Side-chain choices for a minibinder against YtxJ

A site that mixes greasy and charged side chains poses an awkward problem, because a binder has to cover the nonpolar surface without cutting the charges off from water or a suitable partner. The bacillithiol system redox-active protein YtxJ, from a Flavobacteriales bacterium, has such a site, a helical face bordered by polar loops. The binder here was a helical miniprotein of 71 residues. Nothing was measured in a lab: the structures were computed, and each effect was judged by how a prediction model rated the interface.

The target sequence: MDWINLNSVEQLAEINEKSKNKTQIIFKHSTRCSVSVFAKRILSDEYSNEIKKNADVYYLDLIAFREISNSIANYYGVVHESPQIIVINNGECTFNASHSDVSFKSALPDSN

The starting binder: NPFELTPREEAVVTALIALAKARRRDAARGVVRATLAIVEREARELGDERAATFSRELRVIWYMFLEALAD

Folding the sequences together gives this model.
Amino acid sequence: MDWINLNSVEQLAEINEKSKNKTQIIFKHSTRCSVSVFAKRILSDEYSNEIKKNADVYYLDLIAFREISNSIANYYGVVHESPQIIVINNGECTFNASHSDVSFKSALPDSN
Amino acid sequence: NPFELTPREEAVVTALIALAKARRRDAARGVVRATLAIVEREARELGDERAATFSRELRVIWYMFLEALAD
């Protein structure tokens, strides 16, 4: 799976702009939680050329980039969770899922 | 390192991922139940905080990814 590393706050402006024409997905992940490790491996298995065609998928390491995680929560008005998937269209969060609800099936129902 | 998976945790997670990919819900449930029996006893009888944490995480993994599998 081709994750785009989310490692600067400036990338959020790029995400918002790209979200006008293509769904943008942020996956927040902690390397120190077996639920997050499981979620990342499952999302990697769900990933497909159809999902790649319909969305750009960003990976955010919460331990390394806490300031970016805080900026996302503040900007999109989404309570921080881990693991968490955040779907962005037209500069707005249109869907989010945490813990047991993390899946591309929920985030991109038409790409199943 | 308390922030990394132990060898046991890694083995269980890897097995559950393989069973999830094979859509083997009943087999995955068996692994979860057998593991919970061990780690919940360790948490209770030995005060093993790591085992207690892993037991809670396994329950989340079960409900989050595995219960919905259609065998």

Each step was applied to the working design, meaning the best variant up to that point. All substitutions were in the binder, and residues belong to the binder unless they are identified as the target's.

Step 1 was I17->H, in the first helix. The starting design had no reliable placement on the target, so no contacts could be assigned to the isoleucine. The variant was a far better predicted binder and became the working design. H17 lay against target R41 and D45 and formed a hydrogen bond with that aspartate. A flat ring may fit this stretch of the target helix better than a branched aliphatic side chain does. The step did not separate the effect of shape from that of the hydrogen bond.

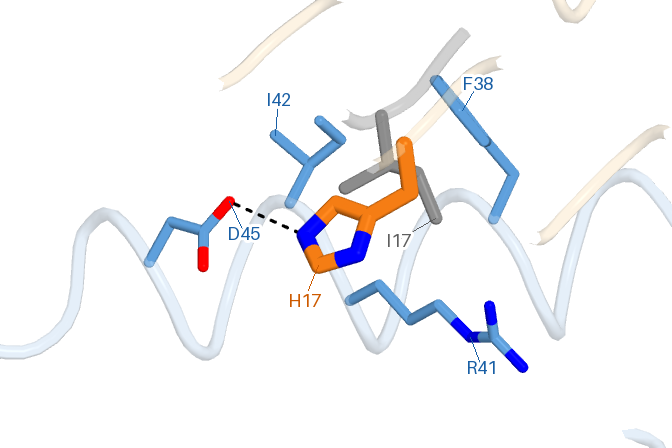
I17->H beside target F38, R41, I42 and D45, with the old side chain in gray, the new one in orange and target residues in blue. Dashes in these pictures mark polar contacts in a single prediction; the text goes by what most predictions agree on, which may be fewer bonds.

Step 2 combined E4->L, in the N-terminal loop, with V13->S, in the first helix. E4 had only grazed target T31 and R32, while V13 had rested against target F38 and R41. The pair gave a far poorer predicted binder and was dropped. The model could no longer place the binder with confidence, leaving no new contacts to inspect. Putting a small hydroxyl group beside the target's phenylalanine may have cost useful nonpolar packing, but the leucine could also have been responsible.

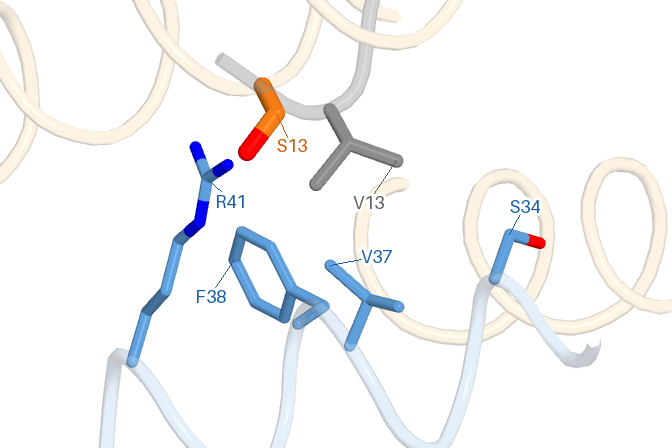
V13->S with target S34, V37, F38 and R41, the variant superimposed on the earlier design's pose.

Step 3 tried L16->F in the first helix, where the leucine had made glancing contact with target F38. This was a much poorer predicted binder, and L16 stayed. No dependable binding arrangement emerged. Although neighboring aromatic rings often pack well, a rigid phenyl group needs room, and this position may not have offered enough.

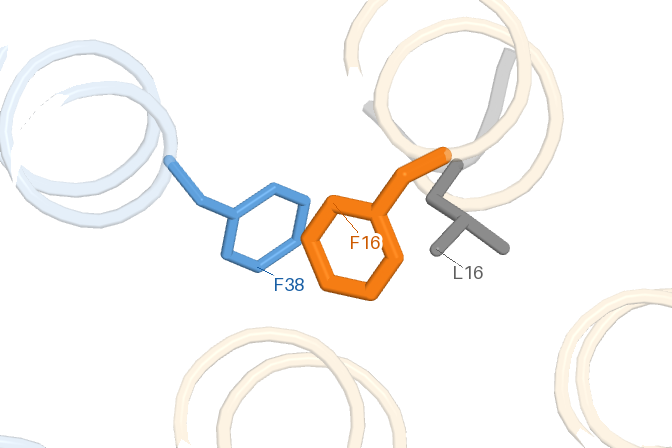
L16->F near target F38, with the variant overlaid on the earlier design's pose.

Step 4 was L16->W, replacing the same leucine at the edge of target F38. The result was a far poorer predicted binder than the working design and was set aside. Its position on the target was again uncertain. Together with the phenylalanine result, this suggested that a bulky aromatic at position 16 disturbed either the interface or the packing of the binder's own helices.

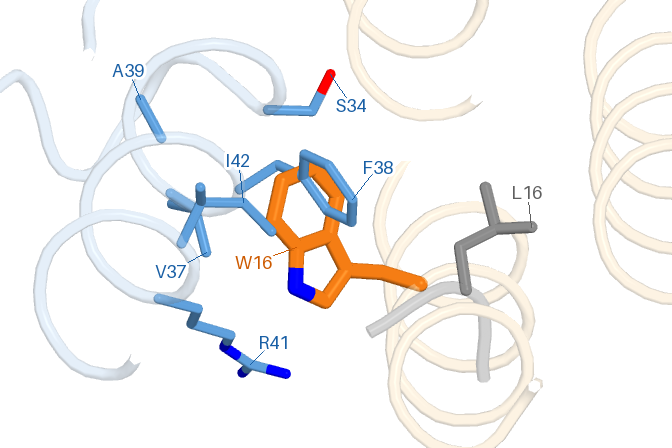
L16->W with target S34, V37, F38, A39, R41 and I42, the variant placed in the earlier design's pose.

Step 5 moved to the third helix with M64->H. The methionine had been nestled against target F38, A39 and S100. Histidine made the design a much poorer predicted binder, so M64 was retained. There was no trustworthy complex to examine. Methionine is flexible and nonpolar, and a stiffer, more polar imidazole probably could not fill the same space between the target's helix and loop.

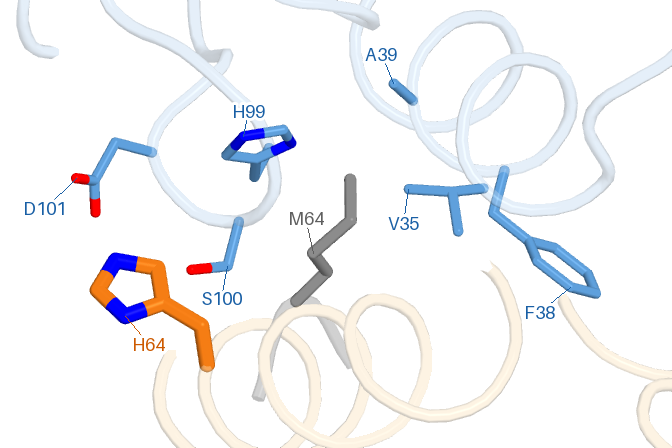
M64->H among target V35, F38, A39, H99, S100 and D101.

Step 6 reversed a charge farther along that helix with E67->K. The glutamate had only brushed target K105. The variant was a better predicted binder, and K67 was carried forward. The lysine formed a salt bridge with target D101 and a hydrogen bond to the backbone of target S100. The likely reason was that its amino group suited the nearby carboxylate and backbone oxygen, neither of which could pair with a glutamate. Looking only at the old neighbor, a target lysine, would have suggested the opposite charge.

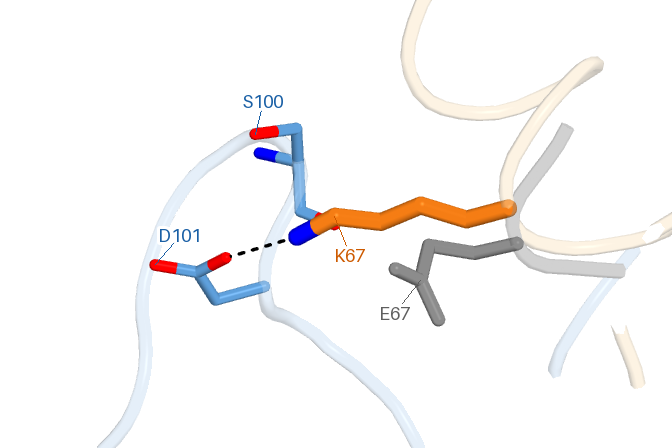
E67->K next to target S100 and D101.

Step 7 was L16->V, at the leucine that lightly touched target F38. It was neither a better nor a poorer predicted binder, and the working design kept L16. The valine packed against target F38, while V13 lost its contact with target R41, so a small gain and a small loss may have cancelled. Position 16 appeared to tolerate a smaller aliphatic side chain much more readily than an aromatic one.

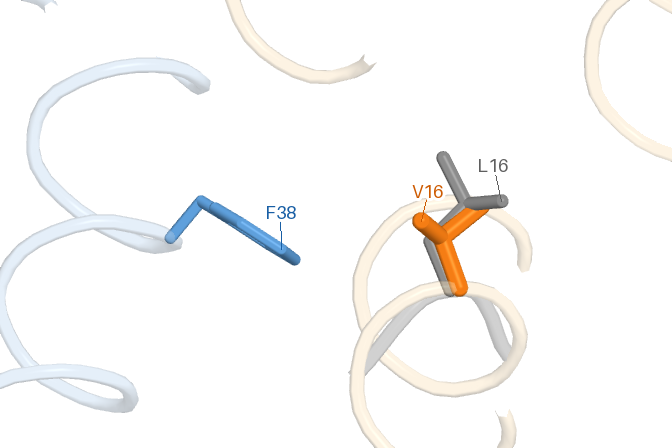
L16->V alongside target F38.

Step 8 changed both ends of the chain with F3->D and D71->Q. F3 had leaned on target I63 and used its backbone to hydrogen-bond to target T31. D71 had packed against target K105 and formed a salt bridge with it, but had also sat near the negative charge of target E46. Together the substitutions produced a better predicted binder, and both were kept.

D3 preserved the earlier contacts and added a salt bridge and a backbone-to-backbone hydrogen bond with target R32. Q71 still lay against target K105, having shed both the salt bridge and the like-charge pairing. The gain could have come from a better anchored N-terminal loop, from less repulsion at the C-terminus, or from both.

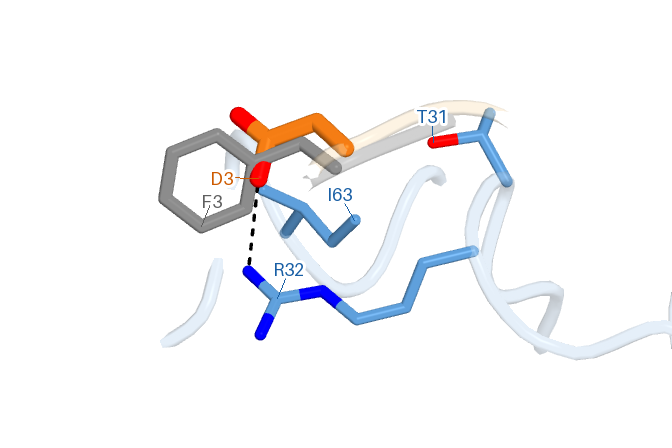
F3->D with target T31, R32 and I63.

Step 9 paired V13->A with F54->L. V13 had been in contact with target F38 and R41, and F54, in the third helix, with target S34. This variant was a far poorer predicted binder and went no further. The model found no convincing way to dock it. Both substitutions removed nonpolar bulk, which may have left the interface or the binder's core underfilled. V13 had now been changed in two large setbacks, but never alone, so its importance remained a suspicion.

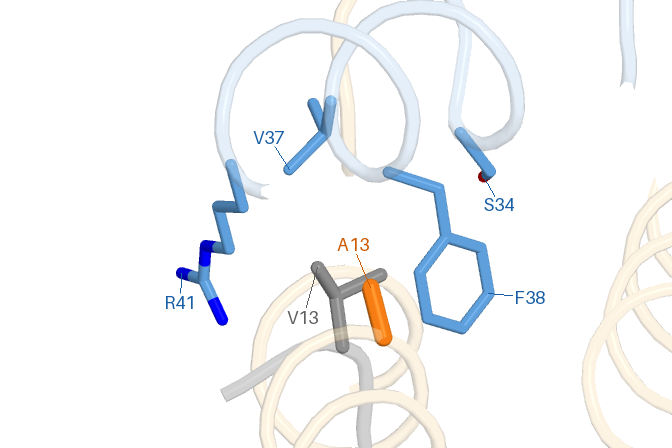
V13->A facing target S34, V37, F38 and R41.

Step 10 replaced two lysines through K21->F and K67->R. K21, in the first helix, had lain against target D45 in a salt bridge, and K67 had engaged target D101 and the backbone of target S100. The outcome was a much poorer predicted binder, so both lysines stayed. F21 packed against target I42 and D45, and R67 kept the backbone hydrogen bond, but neither made a salt bridge. Losing those ion pairs plausibly outweighed the added packing, although the blame could not be divided. Arginine preserved the charge at position 67 without reproducing all of lysine's interactions.

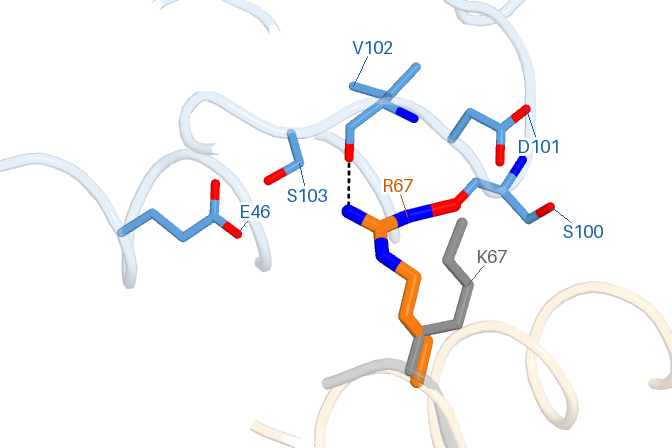
K67->R near target E46, S100, D101, V102 and S103.

Step 11 made Y63->K and A68->V in the third helix. The tyrosine had rested on target S100, and the alanine had scarcely reached target I42. This was a better predicted binder, and both substitutions entered the working design. V68 now packed against target I42, K63 made only slight contact with target S100, and V60 settled against that serine. Valine's extra methyl groups may have closed a nonpolar gap, and removing the tyrosine may have let the helix sit differently. Neither change was tested alone.

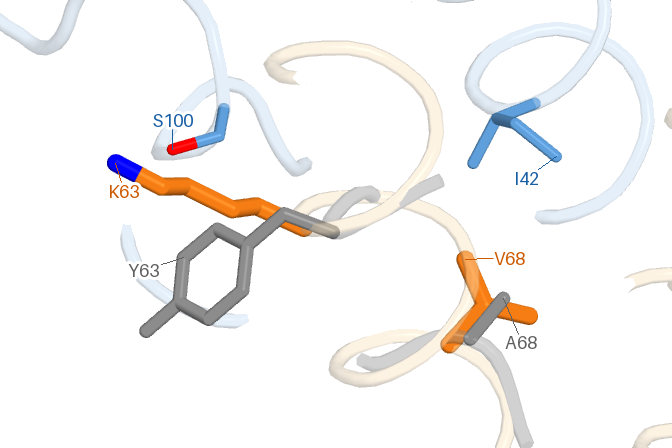
A68->V and Y63->K with target I42 and S100.

Step 12 shortened an acidic side chain in the first helix with E10->D. The glutamate had formed a salt bridge with target R41. The variant was about as good a predicted binder as the working design, and E10 remained. Aspartate made the same salt bridge, presumably because the long, flexible arginine could accommodate a shorter partner.

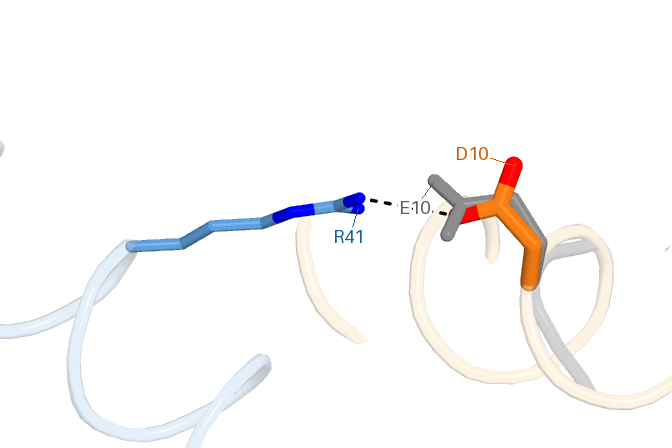
E10->D opposite target R41.

Step 13 was D3->N. At this stage D3 touched target I63 and made backbone hydrogen bonds with target T31 and R32. The amide gave a comparable predicted binder and was not adopted. N3 reproduced all of those contacts, and the salt bridge seen in step 8 had already disappeared from the working design's model. The loop's grip therefore seemed to depend more on its backbone than on a negative charge at position 3.

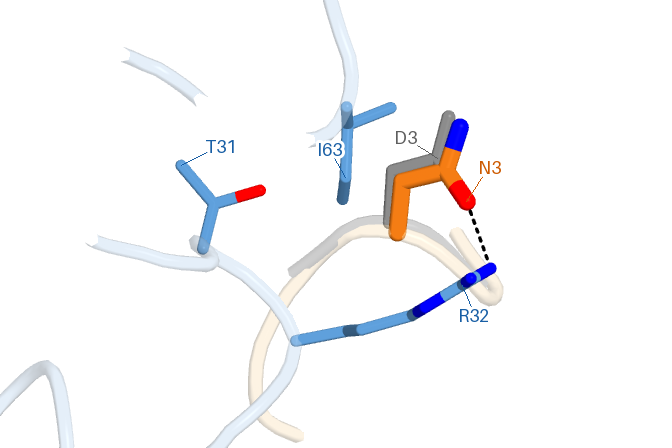
D3->N beside target T31, R32 and I63.

Step 14 tried L5->V in the same loop, where the leucine had lain across target R32, S34 and V37. Predicted binding was essentially unchanged, and L5 stayed. Valine retained those neighbors and added a main-chain hydrogen bond with the backbone of target T31, while V13 picked up contacts with target V37 and R41. Either aliphatic residue seemed adequate, and the contacts did not explain why the additions brought no benefit.

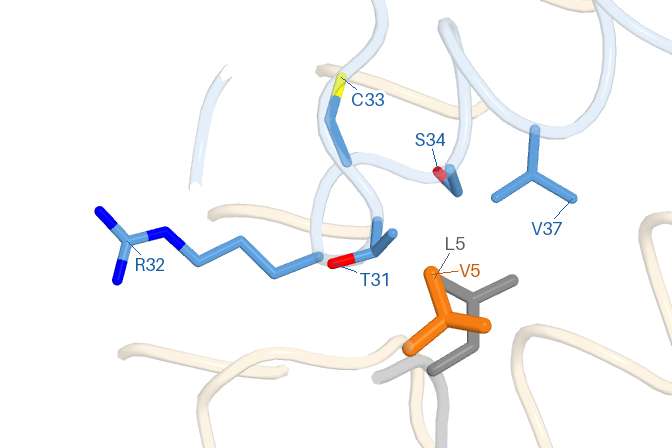
L5->V with target T31, R32, C33, S34 and V37.

Step 15 combined H17->F and A20->M in the first helix. H17 had packed against target F38, R41 and D45 and hydrogen-bonded to the aspartate, whereas A20 had no consistent contact with the target. The pair made an equivalent predicted binder and was not carried forward. F17 lost the hydrogen bond but kept the packing and also reached target I42. M20 touched target F38 and I42, and M64 gained contact with that isoleucine too. A ring may have been what mattered most at position 17, or the extra nonpolar contact may have compensated for the missing hydrogen bond.

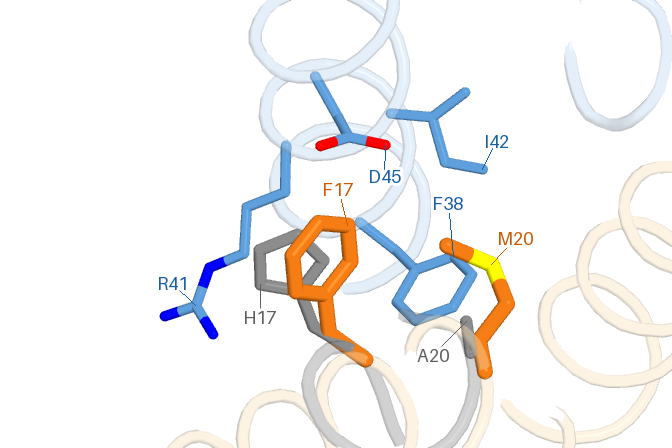
H17->F and A20->M along target F38, R41, I42 and D45.

Step 16 applied L16->W to the updated working design, in which the leucine still only skimmed target F38. It was a far poorer predicted binder and was discarded. This time the complex could be interpreted. W16 packed against target F38, but H17 lost its packing against target D45, and D3 lost both its hydrogen bond to target T31 and its contact with target I63. The large indole apparently gained its local contact by shifting the binder away from others, consistent with the earlier aromatic substitutions here.

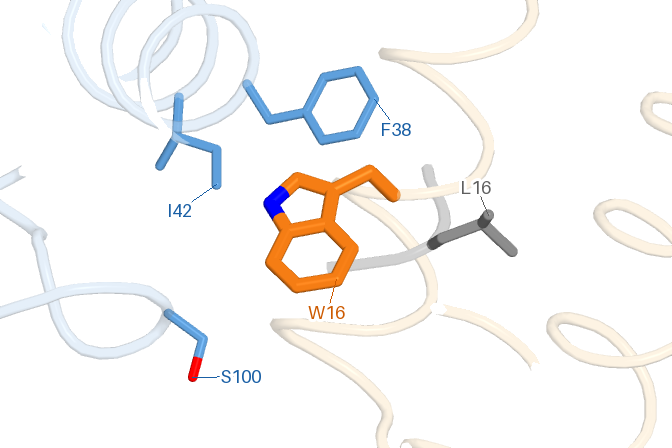
L16->W with target F38, I42 and S100, the old binder superimposed on the new pose.

Step 17 was V68->I, enlarging the residue that sat against target I42. The variant came out level with the working design as a predicted binder, so V68 was retained. Isoleucine touched target F38 as well as I42, and M64 gained a contact with target V102. Valine may already have supplied most of the useful packing at this spot.

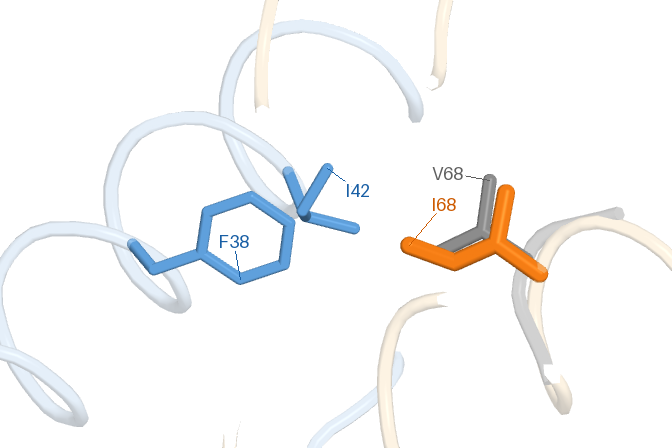
V68->I next to target F38 and I42.

Step 18 brought together E4->G and I61->V. E4 had been at the fringe of target T31 and R32, and I61, in the third helix, had packed against target S34, V35 and F38. The result was a similar predicted binder, and neither substitution was kept. G4 remained marginal to the interface. V61 held on to target V35 and F38 but lost the serine, while E57 gained packing against target S34 and F65 against target F38. Neighbors seemed to make up for the missing methyl group, and the E4 side chain looked dispensable.

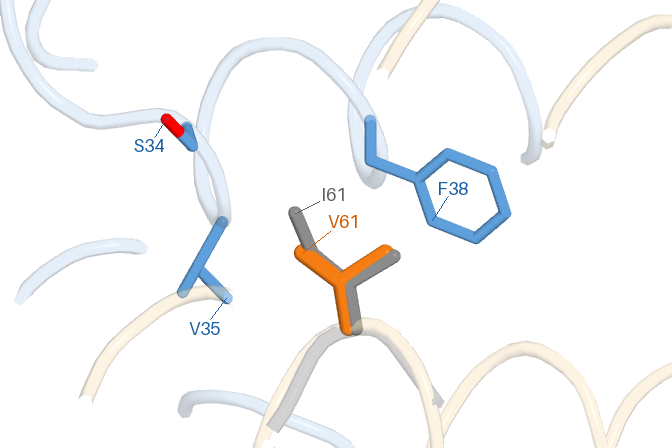
I61->V facing target S34, V35 and F38.

Step 19 was T14->D in the first helix, where the threonine had hydrogen-bonded to target R41. It was no better or poorer as a predicted binder, and T14 stayed. The aspartate formed a salt bridge with target R41, and V13 also came into contact with that arginine. With E10 already available as its partner, another carboxylate may have added little once the cost of displacing water was paid.

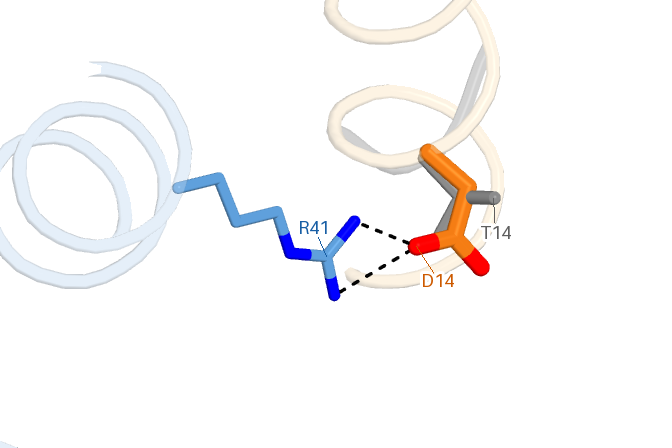
T14->D beside target R41.

The best design overall was the one reached in step 11, a far better predicted binder than the start, with a confidently modelled interface. It carried I17->H, E67->K, F3->D, D71->Q, Y63->K and A68->V.

Its sequence: NPDELTPREEAVVTALHALAKARRRDAARGVVRATLAIVEREARELGDERAATFSRELRVIWKMFLKVLAQ

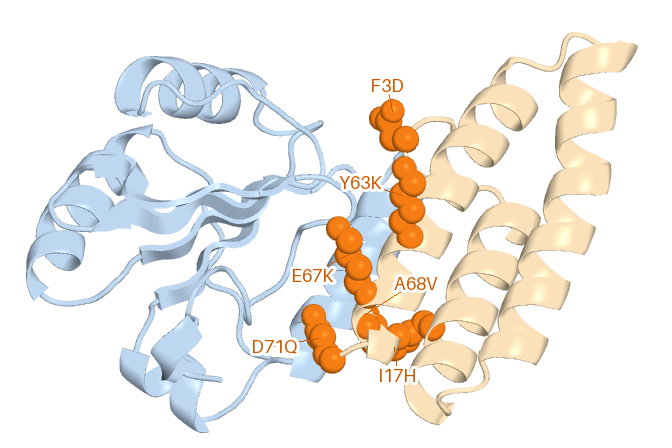
The whole final complex, with the target in pale blue, the binder in pale orange and the side chains that differ from the start as orange spheres.

For this target, the predictions favored a nonpolar center built from side chains of moderate size. V13, I61 and M64 surrounded target F38, V60 covered target V35, and valine or isoleucine at position 68 met target I42. Position 17 did well with a ring against target R41 and D45, either histidine or, in the company of M20, phenylalanine.

Around that center, the predictions favored polar partners matched to the target: lysine at 67 for target S100 and D101, lysine at 21 near target D45, and an acid at 10 plus a hydrogen-bonding residue at 14 for target R41. E57 hydrogen-bonded to target S34, though it was never varied. The N-terminal loop held target T31 and R32 through its backbone, with aspartate or asparagine at position 3 and leucine or valine at position 5.

The clearest things to avoid, by these predictions, were a bulky aromatic at 16, histidine at 64, isoleucine at 17 and glutamate at 67. Shrinking V13 or F54, replacing K21 or K67, and leaving an acid at 71 near target E46 also looked unfavorable, although that evidence came from paired substitutions. Once the center was covered and the surrounding charges had partners, further contacts did not by themselves make a better predicted binder.